Antibody Fv against a Cystobacterineae carrier domain-containing protein

The binder covers a largely hydrophobic helical face of a carrier domain-containing protein from Cystobacterineae, along with a neighboring loop and the short helical stretch beyond it. All structures and binding effects here come from computation, not from experiment.

Target sequence: MELNERIGKALRAAGMEDVPRSTSEPLAAYGMDSLLMVLSVAALEKEFSLRISGHEFSESSFESLDTLARWLRRLGAT

Starting Fv: VH: EVQLLESGGGLVQPGGSLRLSCAASGLTISNNYMTWVRQAPGKGLEWVSGIFGNGGDIYYADSVKGRFTISRDNSKNTLYLQMNSLRAEDTAVYYCAKGEGLFGWIEYWGQGTLVTVSS VL: DIQMTQSPSSLSASVGDRVTITCRSSQGIFLVLAWYQQKPEKAPQSLIYAAKVLQSGVPSRFSGSGSGTDFTLTISNLQPEDFATYYCQQYFDYPYTFGGGTKVEIK

In silico complex, binder last:
Amino acid sequence: MELNERIGKALRAAGMEDVPRSTSEPLAAYGMDSLLMVLSVAALEKEFSLRISGHEFSESSFESLDTLARWLRRLGAT
Amino acid sequence: EVQLLESGGGLVQPGGSLRLSCAASGLTISNNYMTWVRQAPGKGLEWVSGIFGNGGDIYYADSVKGRFTISRDNSKNTLYLQMNSLRAEDTAVYYCAKGEGLFGWIEYWGQGTLVTVSS
Amino acid sequence: DIQMTQSPSSLSASVGDRVTITCRSSQGIFLVLAWYQQKPEKAPQSLIYAAKVLQSGVPSRFSGSGSGTDFTLTISNLQPEDFATYYCQQYFDYPYTFGGGTKVEIK
Repeated sequence: MELNERIGKALRAAGMEDVPRSTSEPLAAYGMDSLLMVLSVAALEKEFSLRISGHEFSESSFESLDTLARWLRRLGAT
Repeated sequence: EVQLLESGGGLVQPGGSLRLSCAASGLTISNNYMTWVRQAPGKGLEWVSGIFGNGGDIYYADSVKGRFTISRDNSKNTLYLQMNSLRAEDTAVYYCAKGEGLFGWIEYWGQGTLVTVSS
Repeated sequence: DIQMTQSPSSLSASVGDRVTITCRSSQGIFLVLAWYQQKPEKAPQSLIYAAKVLQSGVPSRFSGSGSGTDFTLTISNLQPEDFATYYCQQYFDYPYTFGGGTKVEIK
């Protein structure tokens, strides 16, 4: 399963009803806000078996699927 | 119905050991953040230890590090806290708790088991 | 370690009152804060996570607000069963520290 497909699965599990098809679209247009970011971190940890500390968290990582994918790769997601 | 039931508390002398157990039903501990939180008599809550995922992510409060060991037995759906080199300040009610896949936020609490460390 | 400071340490109120409890962290924790209720001689119960999301089964008279370092639990229309001690907890980073508690007593 491709990384972006797994990210999309996690975002839907966190409560994003429509995940963008384009990886460069702003997630804010699809309902990404501060609360959904926190819920999404939980879903992403579960999907990728990762531990994400608060010090690794950055709101800018949630701008698009592209930024989120790059961030997760830096944390060890494959 | 989710239920967490602690056991193994009791009276022990300083320097002694106890092993606490937490039997879980209505949830599977291997897929959840599991934690121990304690409360000294008349005092507030103190996070003690947590375990997440396959058991590779284990964390301890500095006050218990090196003396306590959190573990689990997935076949018995049971969480453990091995407490060695007990001190008077470890006297507390110990709660087993389950978090929602994240960081230590607690969704369900057990009823607690009392540990008294006294000579 | 992230320090959590609750205020007040206790308060007295009447049934029907609106009460406000505050919690402040020593550093930014985004929205990664929970609230718990504990009645005497009982285990704590979970009220709120992510600063403002009510746990299932929690009455709507409970609400949470805040982000960053300053957080508030509000109980509107206080009921007899709400007289308890309330704790905040940050779960942003280890160790997951609690506030010192706020005891809400009947006036």

HC and LC mark residues of the binder's heavy and light chains, numbered sequentially rather than by an antibody scheme. Residues with no prefix belong to the target. At the start, the LC loops lie over Ser34, Leu35, Met37 and Val38 and reach Gly54, His55, Phe57 and Glu59. CDR-H3 meets Val41, Ala42 and Glu45, and both chains touch Arg51. Each mutant is compared with the parent sequence, meaning the best design up to that point.

(1) LC V53F with LC F92Y makes predicted binding much weaker, and the mutant has no reliable placement on the target. In the parent sequence, LC Val53 in CDR-L2 rests against Leu35, while LC Phe92 in CDR-L3 lies on Gly54 and shares a backbone hydrogen bond with it. Either the larger side chain or the added hydroxyl could disturb the fit. Neither change is kept.

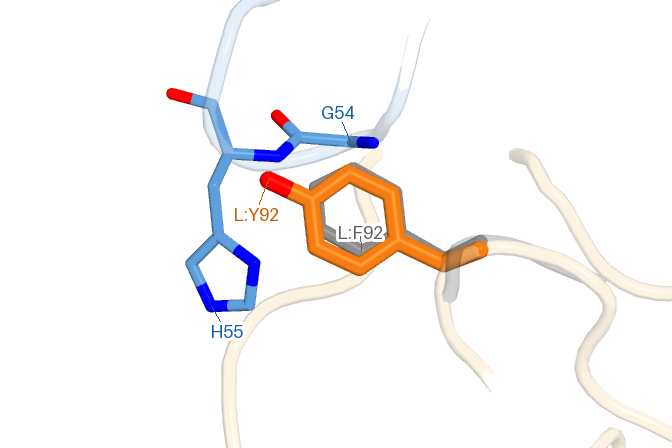
LC F92Y near Gly54 and His55, overlaid on the parent pose, with the old side chain gray, the new one orange and target residues blue. These views use one predicted model apiece and draw its polar contacts as dashes; the text follows the consensus of the predictions, so the two can differ.

(2) If LC F30I and LC F92Y are introduced, binding is expected to weaken sharply, again without a dependable pose. LC Phe30 in CDR-L1 spans Ser34, Met37, Val38, Phe57 and Glu59, a patch that isoleucine is probably too small to cover. With LC Phe92 also replaced, the cause cannot be assigned. The parent sequence stays.

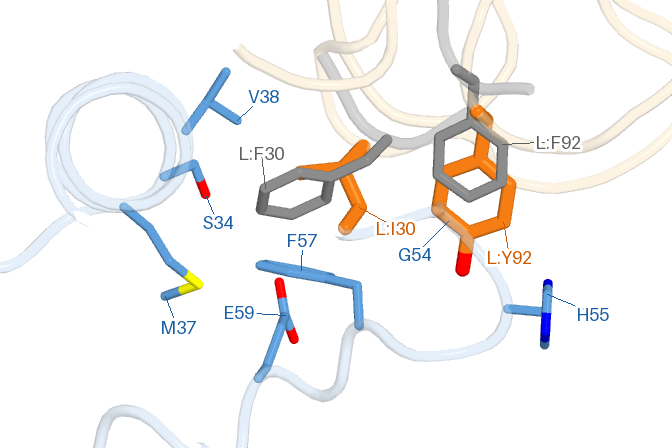
LC F30I and LC F92Y with Ser34, Met37, Val38, Gly54, His55, Phe57 and Glu59.

(3) For HC F103W, HC G104T and LC Y94F together, the computed effect on binding is favorable. HC Phe103 in CDR-H3 touches Val41 and Glu45, whereas tryptophan reaches across Val38, Val41, Gly54 and Phe57. HC position 104 has no lasting target contact before or after. LC Phe94 lacks the tyrosine's hydrogen bond to Arg51, and LC Asp93 loses its packing against His55. The broader hydrophobic contact of the indole plausibly outweighs these losses, though no change is tested alone. This mutant becomes the parent sequence.

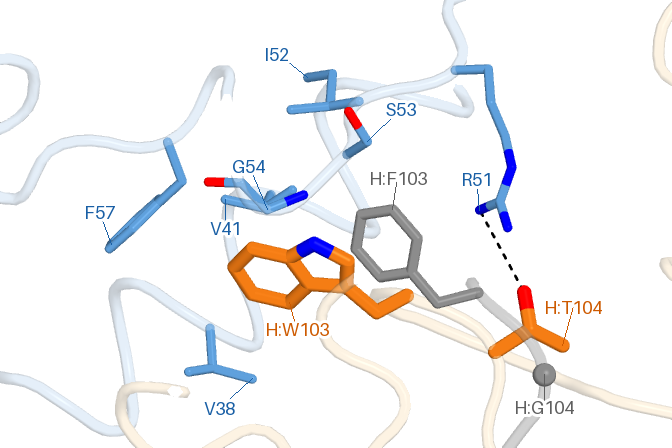
HC F103W and HC G104T beside Val38, Val41, Arg51, Ile52, Ser53, Gly54 and Phe57.

(4) Combining LC F30L, LC D93S and LC Y96S makes modelled binding far weaker and leaves the pose uncertain. The changes remove the ring at LC position 30 and the aspartate that hydrogen-bonds to His55. LC Tyr96 has no persistent target contact, but may support the surrounding loops. All three changes are dropped.

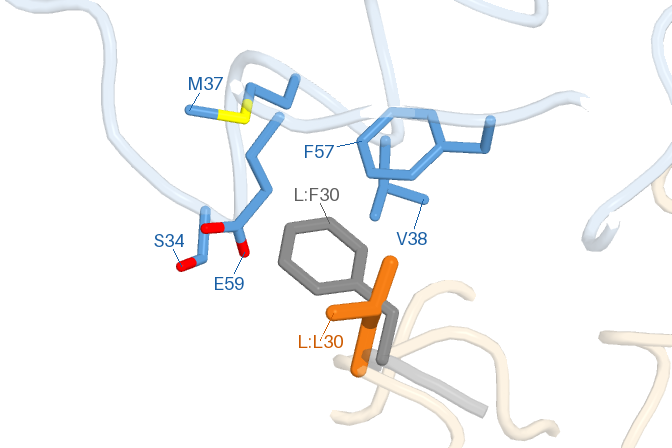
LC F30L with Ser34, Met37, Val38, Phe57 and Glu59.

(5) If HC G101F, LC F30W and LC Y96A are introduced, predicted binding falls steeply, with no trustworthy pose. HC Gly101 only grazes Glu45, and a ring there may find no room. Tryptophan may likewise be too large for the patch under LC Phe30, while alanine removes most of the LC Tyr96 side chain. The mutant is not kept.

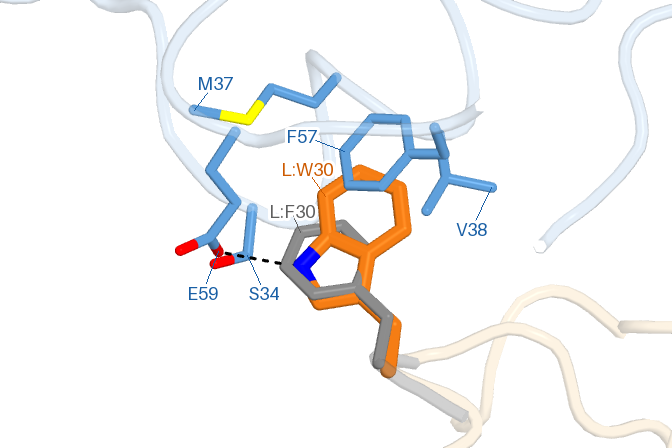
LC F30W against Ser34, Met37, Val38, Phe57 and Glu59.

(6) The predicted effect of HC W103I, LC Y49F and LC F92I is strongly unfavorable, and no pose is well supported. Both aromatic side chains that lie against Gly54 become branched aliphatic ones, which probably fit less well over exposed backbone. Framework residue LC Tyr49 has only a marginal contact with Leu39 to lose. The parent sequence is unchanged.

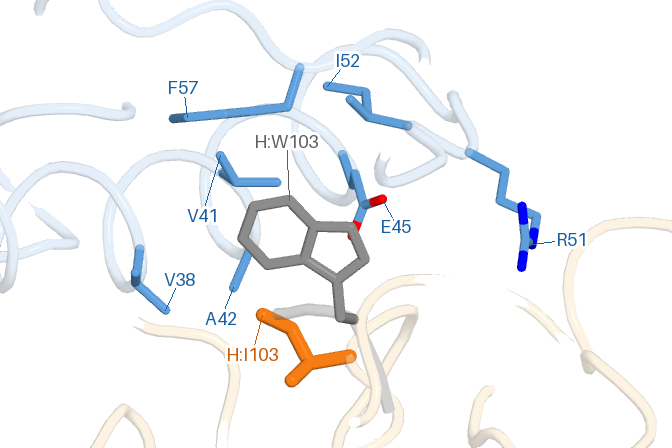
HC W103I with Val38, Val41, Ala42, Glu45, Arg51, Ile52 and Phe57.

(7) LC F30L with LC L31I makes predicted binding weaker. Of the patch covered by LC Phe30, leucine retains only Phe57. LC Ile31 adds Leu35 to that position's contacts with Ser34 and Val38, and LC Asp93 regains its packing against His55. These gains apparently do not replace the ring's coverage, and neither change is kept.

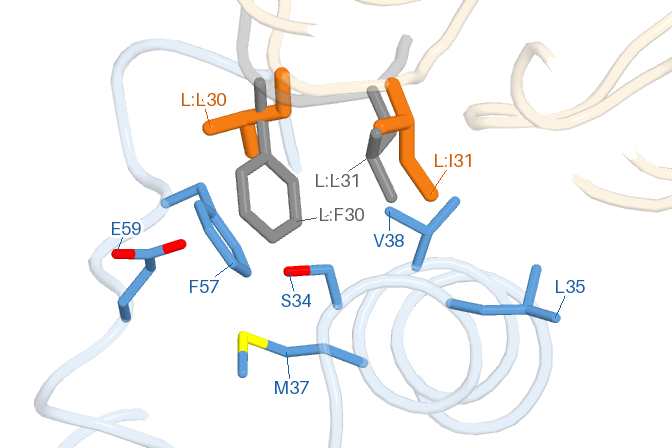
LC F30L and LC L31I with Ser34, Leu35, Met37, Val38, Phe57 and Glu59.

(8) If HC D57P and LC F94I are introduced, binding is expected to stay about the same. HC position 57 in CDR-H2 skims Arg51 as either aspartate or proline. LC Phe94 has no stable contact, and isoleucine only brushes the same arginine. Both positions appear peripheral, and the parent sequence is retained.

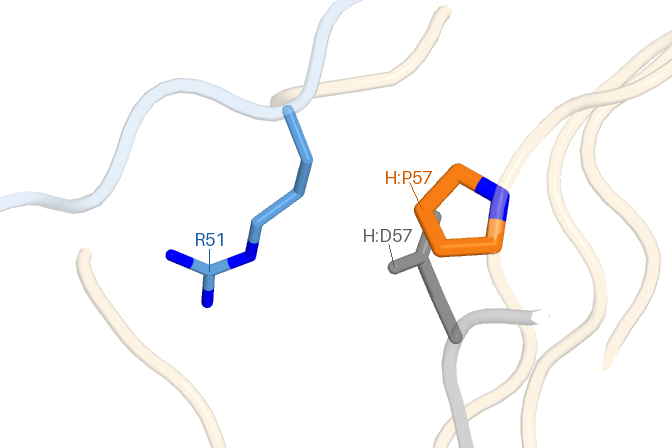
HC D57P next to Arg51.

(9) For LC K52M with LC D93L, the computed effect on binding is roughly null. Methionine rests against Leu35 as the lysine does. LC Leu93 trades the hydrogen bond to His55 for packing against Gly54 and His55, and LC Leu31 picks up Leu35. The new nonpolar contacts may simply offset the lost polar one. The changes are not carried forward.

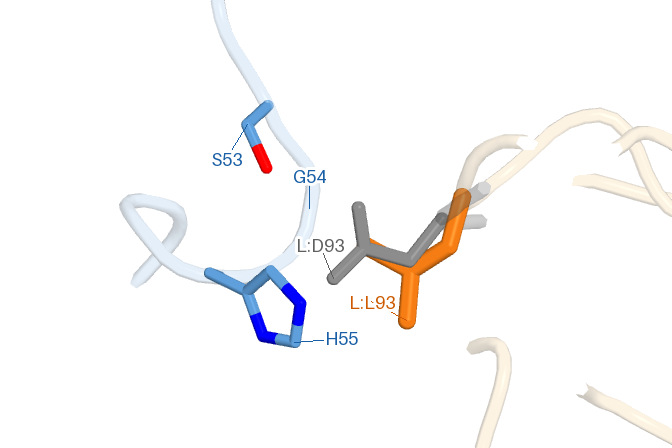
LC D93L beside Ser53, Gly54 and His55.

(10) LC L31Y, LC V53Y and LC D93G together make modelled binding much weaker, with no settled pose. LC Leu31 sits against Ser34 and Val38, and LC Val53 against Leu35, so two tyrosines may crowd this end of the helix. Glycine also gives up the side-chain bond to His55 and may loosen CDR-L3. The mutant is discarded.

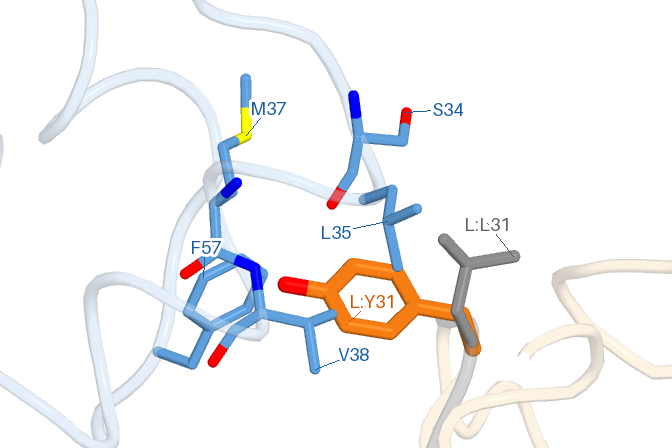
LC L31Y overlaid on the parent pose, with Ser34, Leu35, Met37, Val38 and Phe57.

(11) If HC L102H, HC W103N and LC D93Y are introduced, binding is predicted to weaken greatly, and the Fv cannot be placed with confidence. HC Leu102 only grazes Glu45, and LC Asp93 is replaced at little apparent cost in mutant 9. That points tentatively to HC Asn103, which is small and polar for a site lined by Val38, Val41 and Phe57. None of the changes is kept.

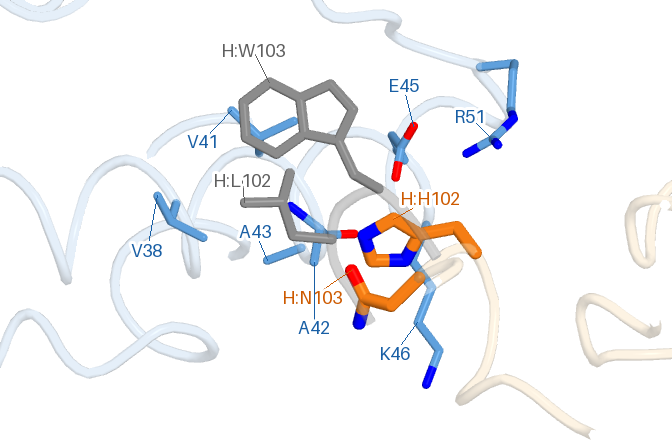
HC L102H and HC W103N overlaid on the parent pose, with Val38, Val41, Ala42, Ala43, Glu45, Lys46 and Arg51.

(12) The computed effect of HC Y59D, HC W103F and LC F30Q is unfavorable. HC Asp59 turns a glancing contact with Arg51 into a salt bridge. HC Phe103 keeps Val38, Val41 and Gly54, adds Ser53 and a backbone hydrogen bond to Glu45, but loses Phe57. LC Gln30 touches only Phe57. LC Leu31 gains Leu35 and LC Tyr49 gains Leu39, yet the reduced aromatic coverage seems to count for more. The parent sequence stays.

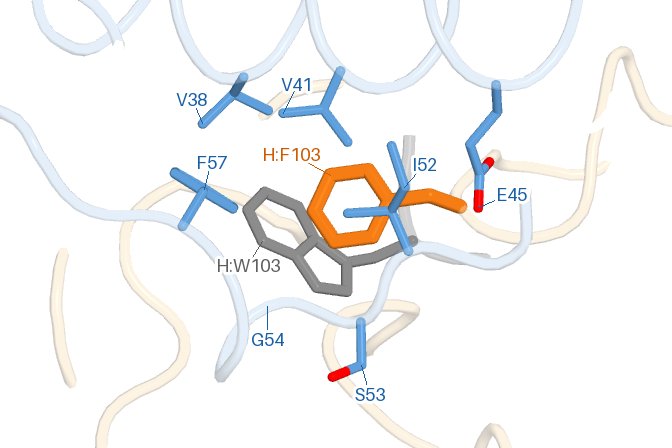
HC W103F with Val38, Val41, Glu45, Ile52, Ser53, Gly54 and Phe57.

(13) HC L102G, HC W103R and LC F92Y make predicted binding far weaker and the pose unreliable. Arginine brings a charge to the tryptophan's hydrophobic site, and glycine may make CDR-H3 more flexible. LC F92Y again alters the ring over Gly54, so the loss has several possible sources. The mutant is set aside.

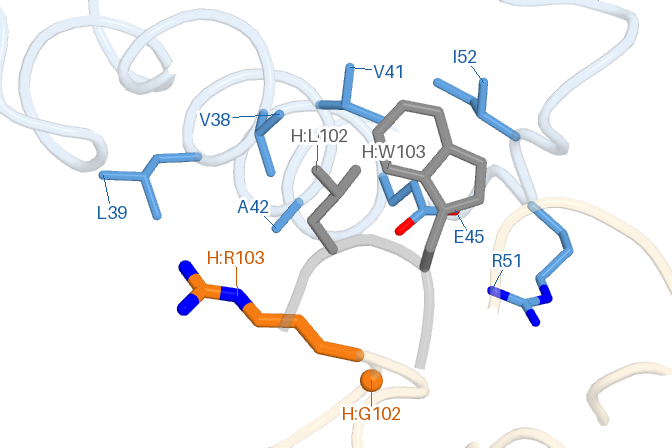
HC W103R and HC L102G overlaid on the parent pose, with Val38, Leu39, Val41, Ala42, Glu45, Arg51 and Ile52.

(14) If HC D57T, LC F30I and LC F94Y are introduced, binding is expected to weaken. HC Thr57 makes firmer contact with Arg51 and LC Leu31 gains Leu35, but the restored LC Tyr94 does not recover its hydrogen bond. LC Ile30 holds Val38 and Phe57 while losing Ser34, Met37 and Glu59, the likeliest reason for the decline. The changes are dropped.

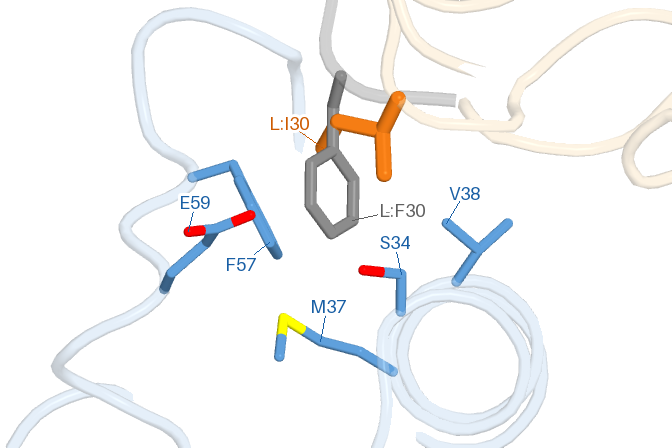
LC F30I with Ser34, Met37, Val38, Phe57 and Glu59.

(15) For LC F30Q with LC Y96F, the predicted effect is strongly unfavorable, and no convincing pose emerges. Glutamine removes the broadly contacting ring, but mutant 12 carries that change and still has a defined pose. LC Tyr96 may therefore matter indirectly, although its lack of steady target contacts leaves this unexplained. Neither change is kept.

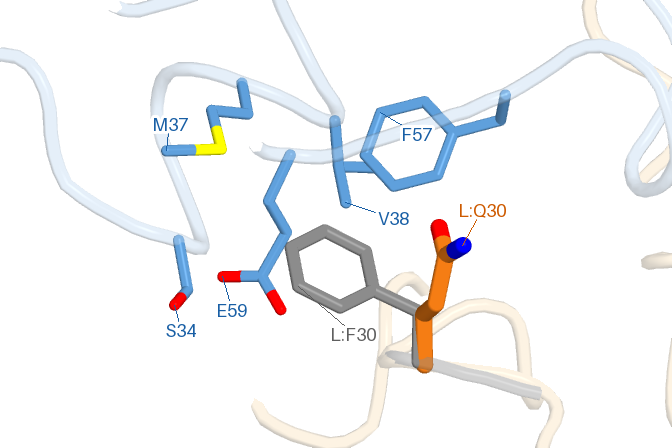
LC F30Q overlaid on the parent pose, with Ser34, Met37, Val38, Phe57 and Glu59.

(16) HC G56D with HC G101S makes predicted binding stronger. Where HC Gly101 only grazes Glu45, serine lies against it and hydrogen-bonds to both Glu45 and the backbone of Ala42. LC Tyr49 also gains contact with Leu39. HC position 56 stays clear of the target, so the small hydroxyl side chain is the more likely source of the gain. This mutant becomes the parent sequence.

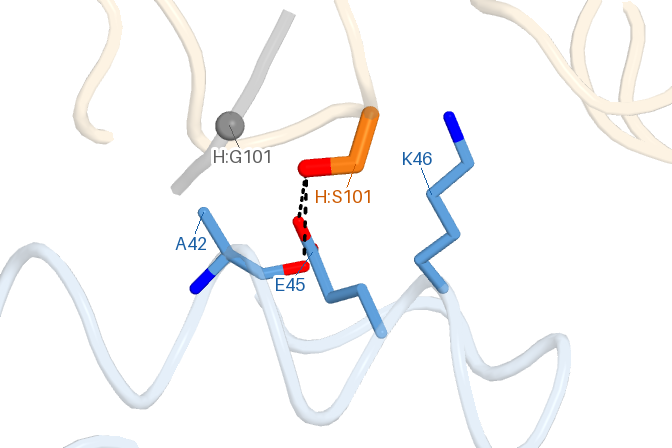
HC G101S with Ala42, Glu45 and Lys46, the previous binder overlaid on the new pose.

(17) If HC W103E and LC F92T are introduced, modelled binding weakens severely and the pose becomes doubtful. HC Trp103, which now also has a backbone hydrogen bond to Glu45, gives way to a negative charge near that glutamate and among hydrophobic residues. Threonine removes the LC ring from Gly54. Either could account for the loss, and both are discarded.

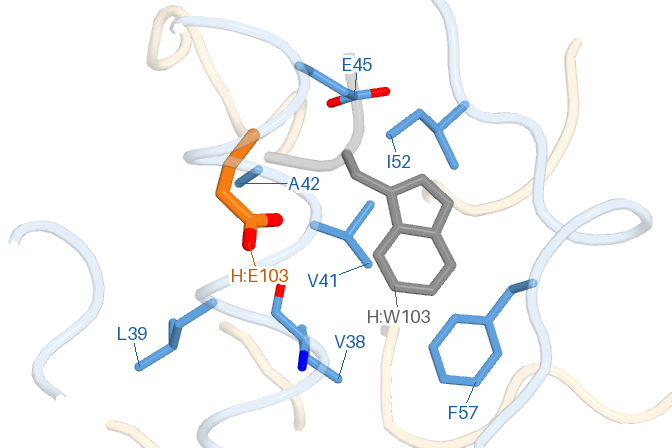
HC W103E overlaid on the parent pose, with Val38, Leu39, Val41, Ala42, Glu45, Ile52 and Phe57.

(18) The computed effect of HC N31H, HC D57N and LC V53P is favorable. HC His31 in CDR-H1 keeps a faint contact with Lys46 but not Ser49, and HC Asn57 now brushes Ser49 and Arg51. LC Pro53 rests against Leu35 as the valine does, and may stiffen CDR-L2. Elsewhere, HC Leu102 gains packing against Glu45 and HC Trp103 against Ala42, while HC Ser101 loses its packing against Glu45 and LC Lys52 loses Leu35. These small shifts do not clearly explain the gain. All three changes are kept.

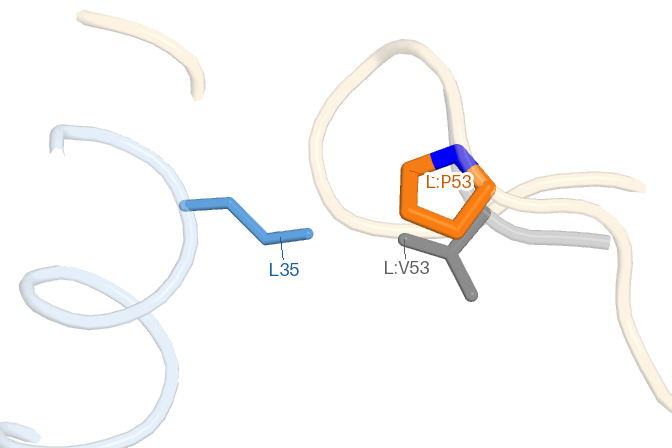
LC V53P beside Leu35.

Mutant 18 is the best design overall, with a confidently modelled interface and far better predicted binding than the starting Fv. It carries HC N31H, G56D, D57N, G101S, F103W and G104T, plus LC V53P and Y94F.

Final Fv: VH: EVQLLESGGGLVQPGGSLRLSCAASGLTISHNYMTWVRQAPGKGLEWVSGIFGNGDNIYYADSVKGRFTISRDNSKNTLYLQMNSLRAEDTAVYYCAKGESLWTWIEYWGQGTLVTVSS VL: DIQMTQSPSSLSASVGDRVTITCRSSQGIFLVLAWYQQKPEKAPQSLIYAAKPLQSGVPSRFSGSGSGTDFTLTISNLQPEDFATYYCQQYFDFPYTFGGGTKVEIK

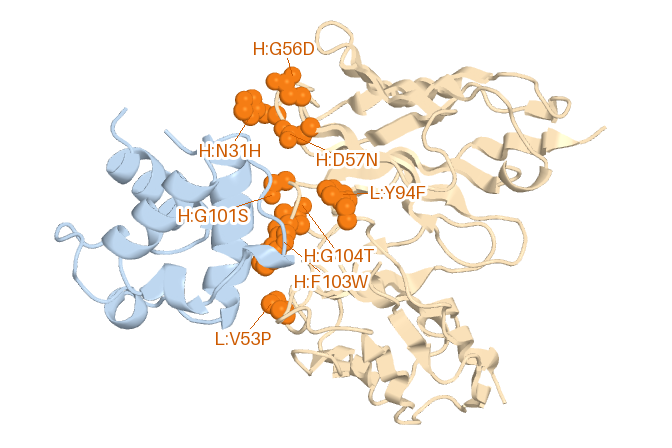
The final complex, with the target pale blue, the binder pale orange and side chains that differ from the start as orange spheres.

The predictions favor three aromatic side chains on this surface. Tryptophan at HC 103 covers Val38, Val41, Ala42, Glu45 and Phe57. Phenylalanine at LC 30 spans the patch from Ser34 to Glu59, and phenylalanine at LC 92 lies on Gly54, backbone bonded to backbone. Every mutant that replaces one of these fares worse, though always alongside other changes.

Around them, the models favor compact nonpolar residues at LC 31, 32 and 53, against Ser34, Val38 and Leu35 respectively, and matched polar partners along the charged edge. In the final model, HC Ser101 and the backbones of HC Leu102 and HC Trp103 hydrogen-bond to Glu45. Lys46 takes a hydrogen bond from its pairing with HC Asn32 and forms a salt bridge with HC Glu100. Arg51 forms one with LC Asp93, although leucine is tolerated there in an earlier parent sequence.

The predictions argue against small or charged residues at HC 103 and against giving up an aromatic anchor for an extra contact at the rim. With less certainty, they also disfavor bulky rings at HC 101, LC 31 and LC 53, and replacing LC Tyr96.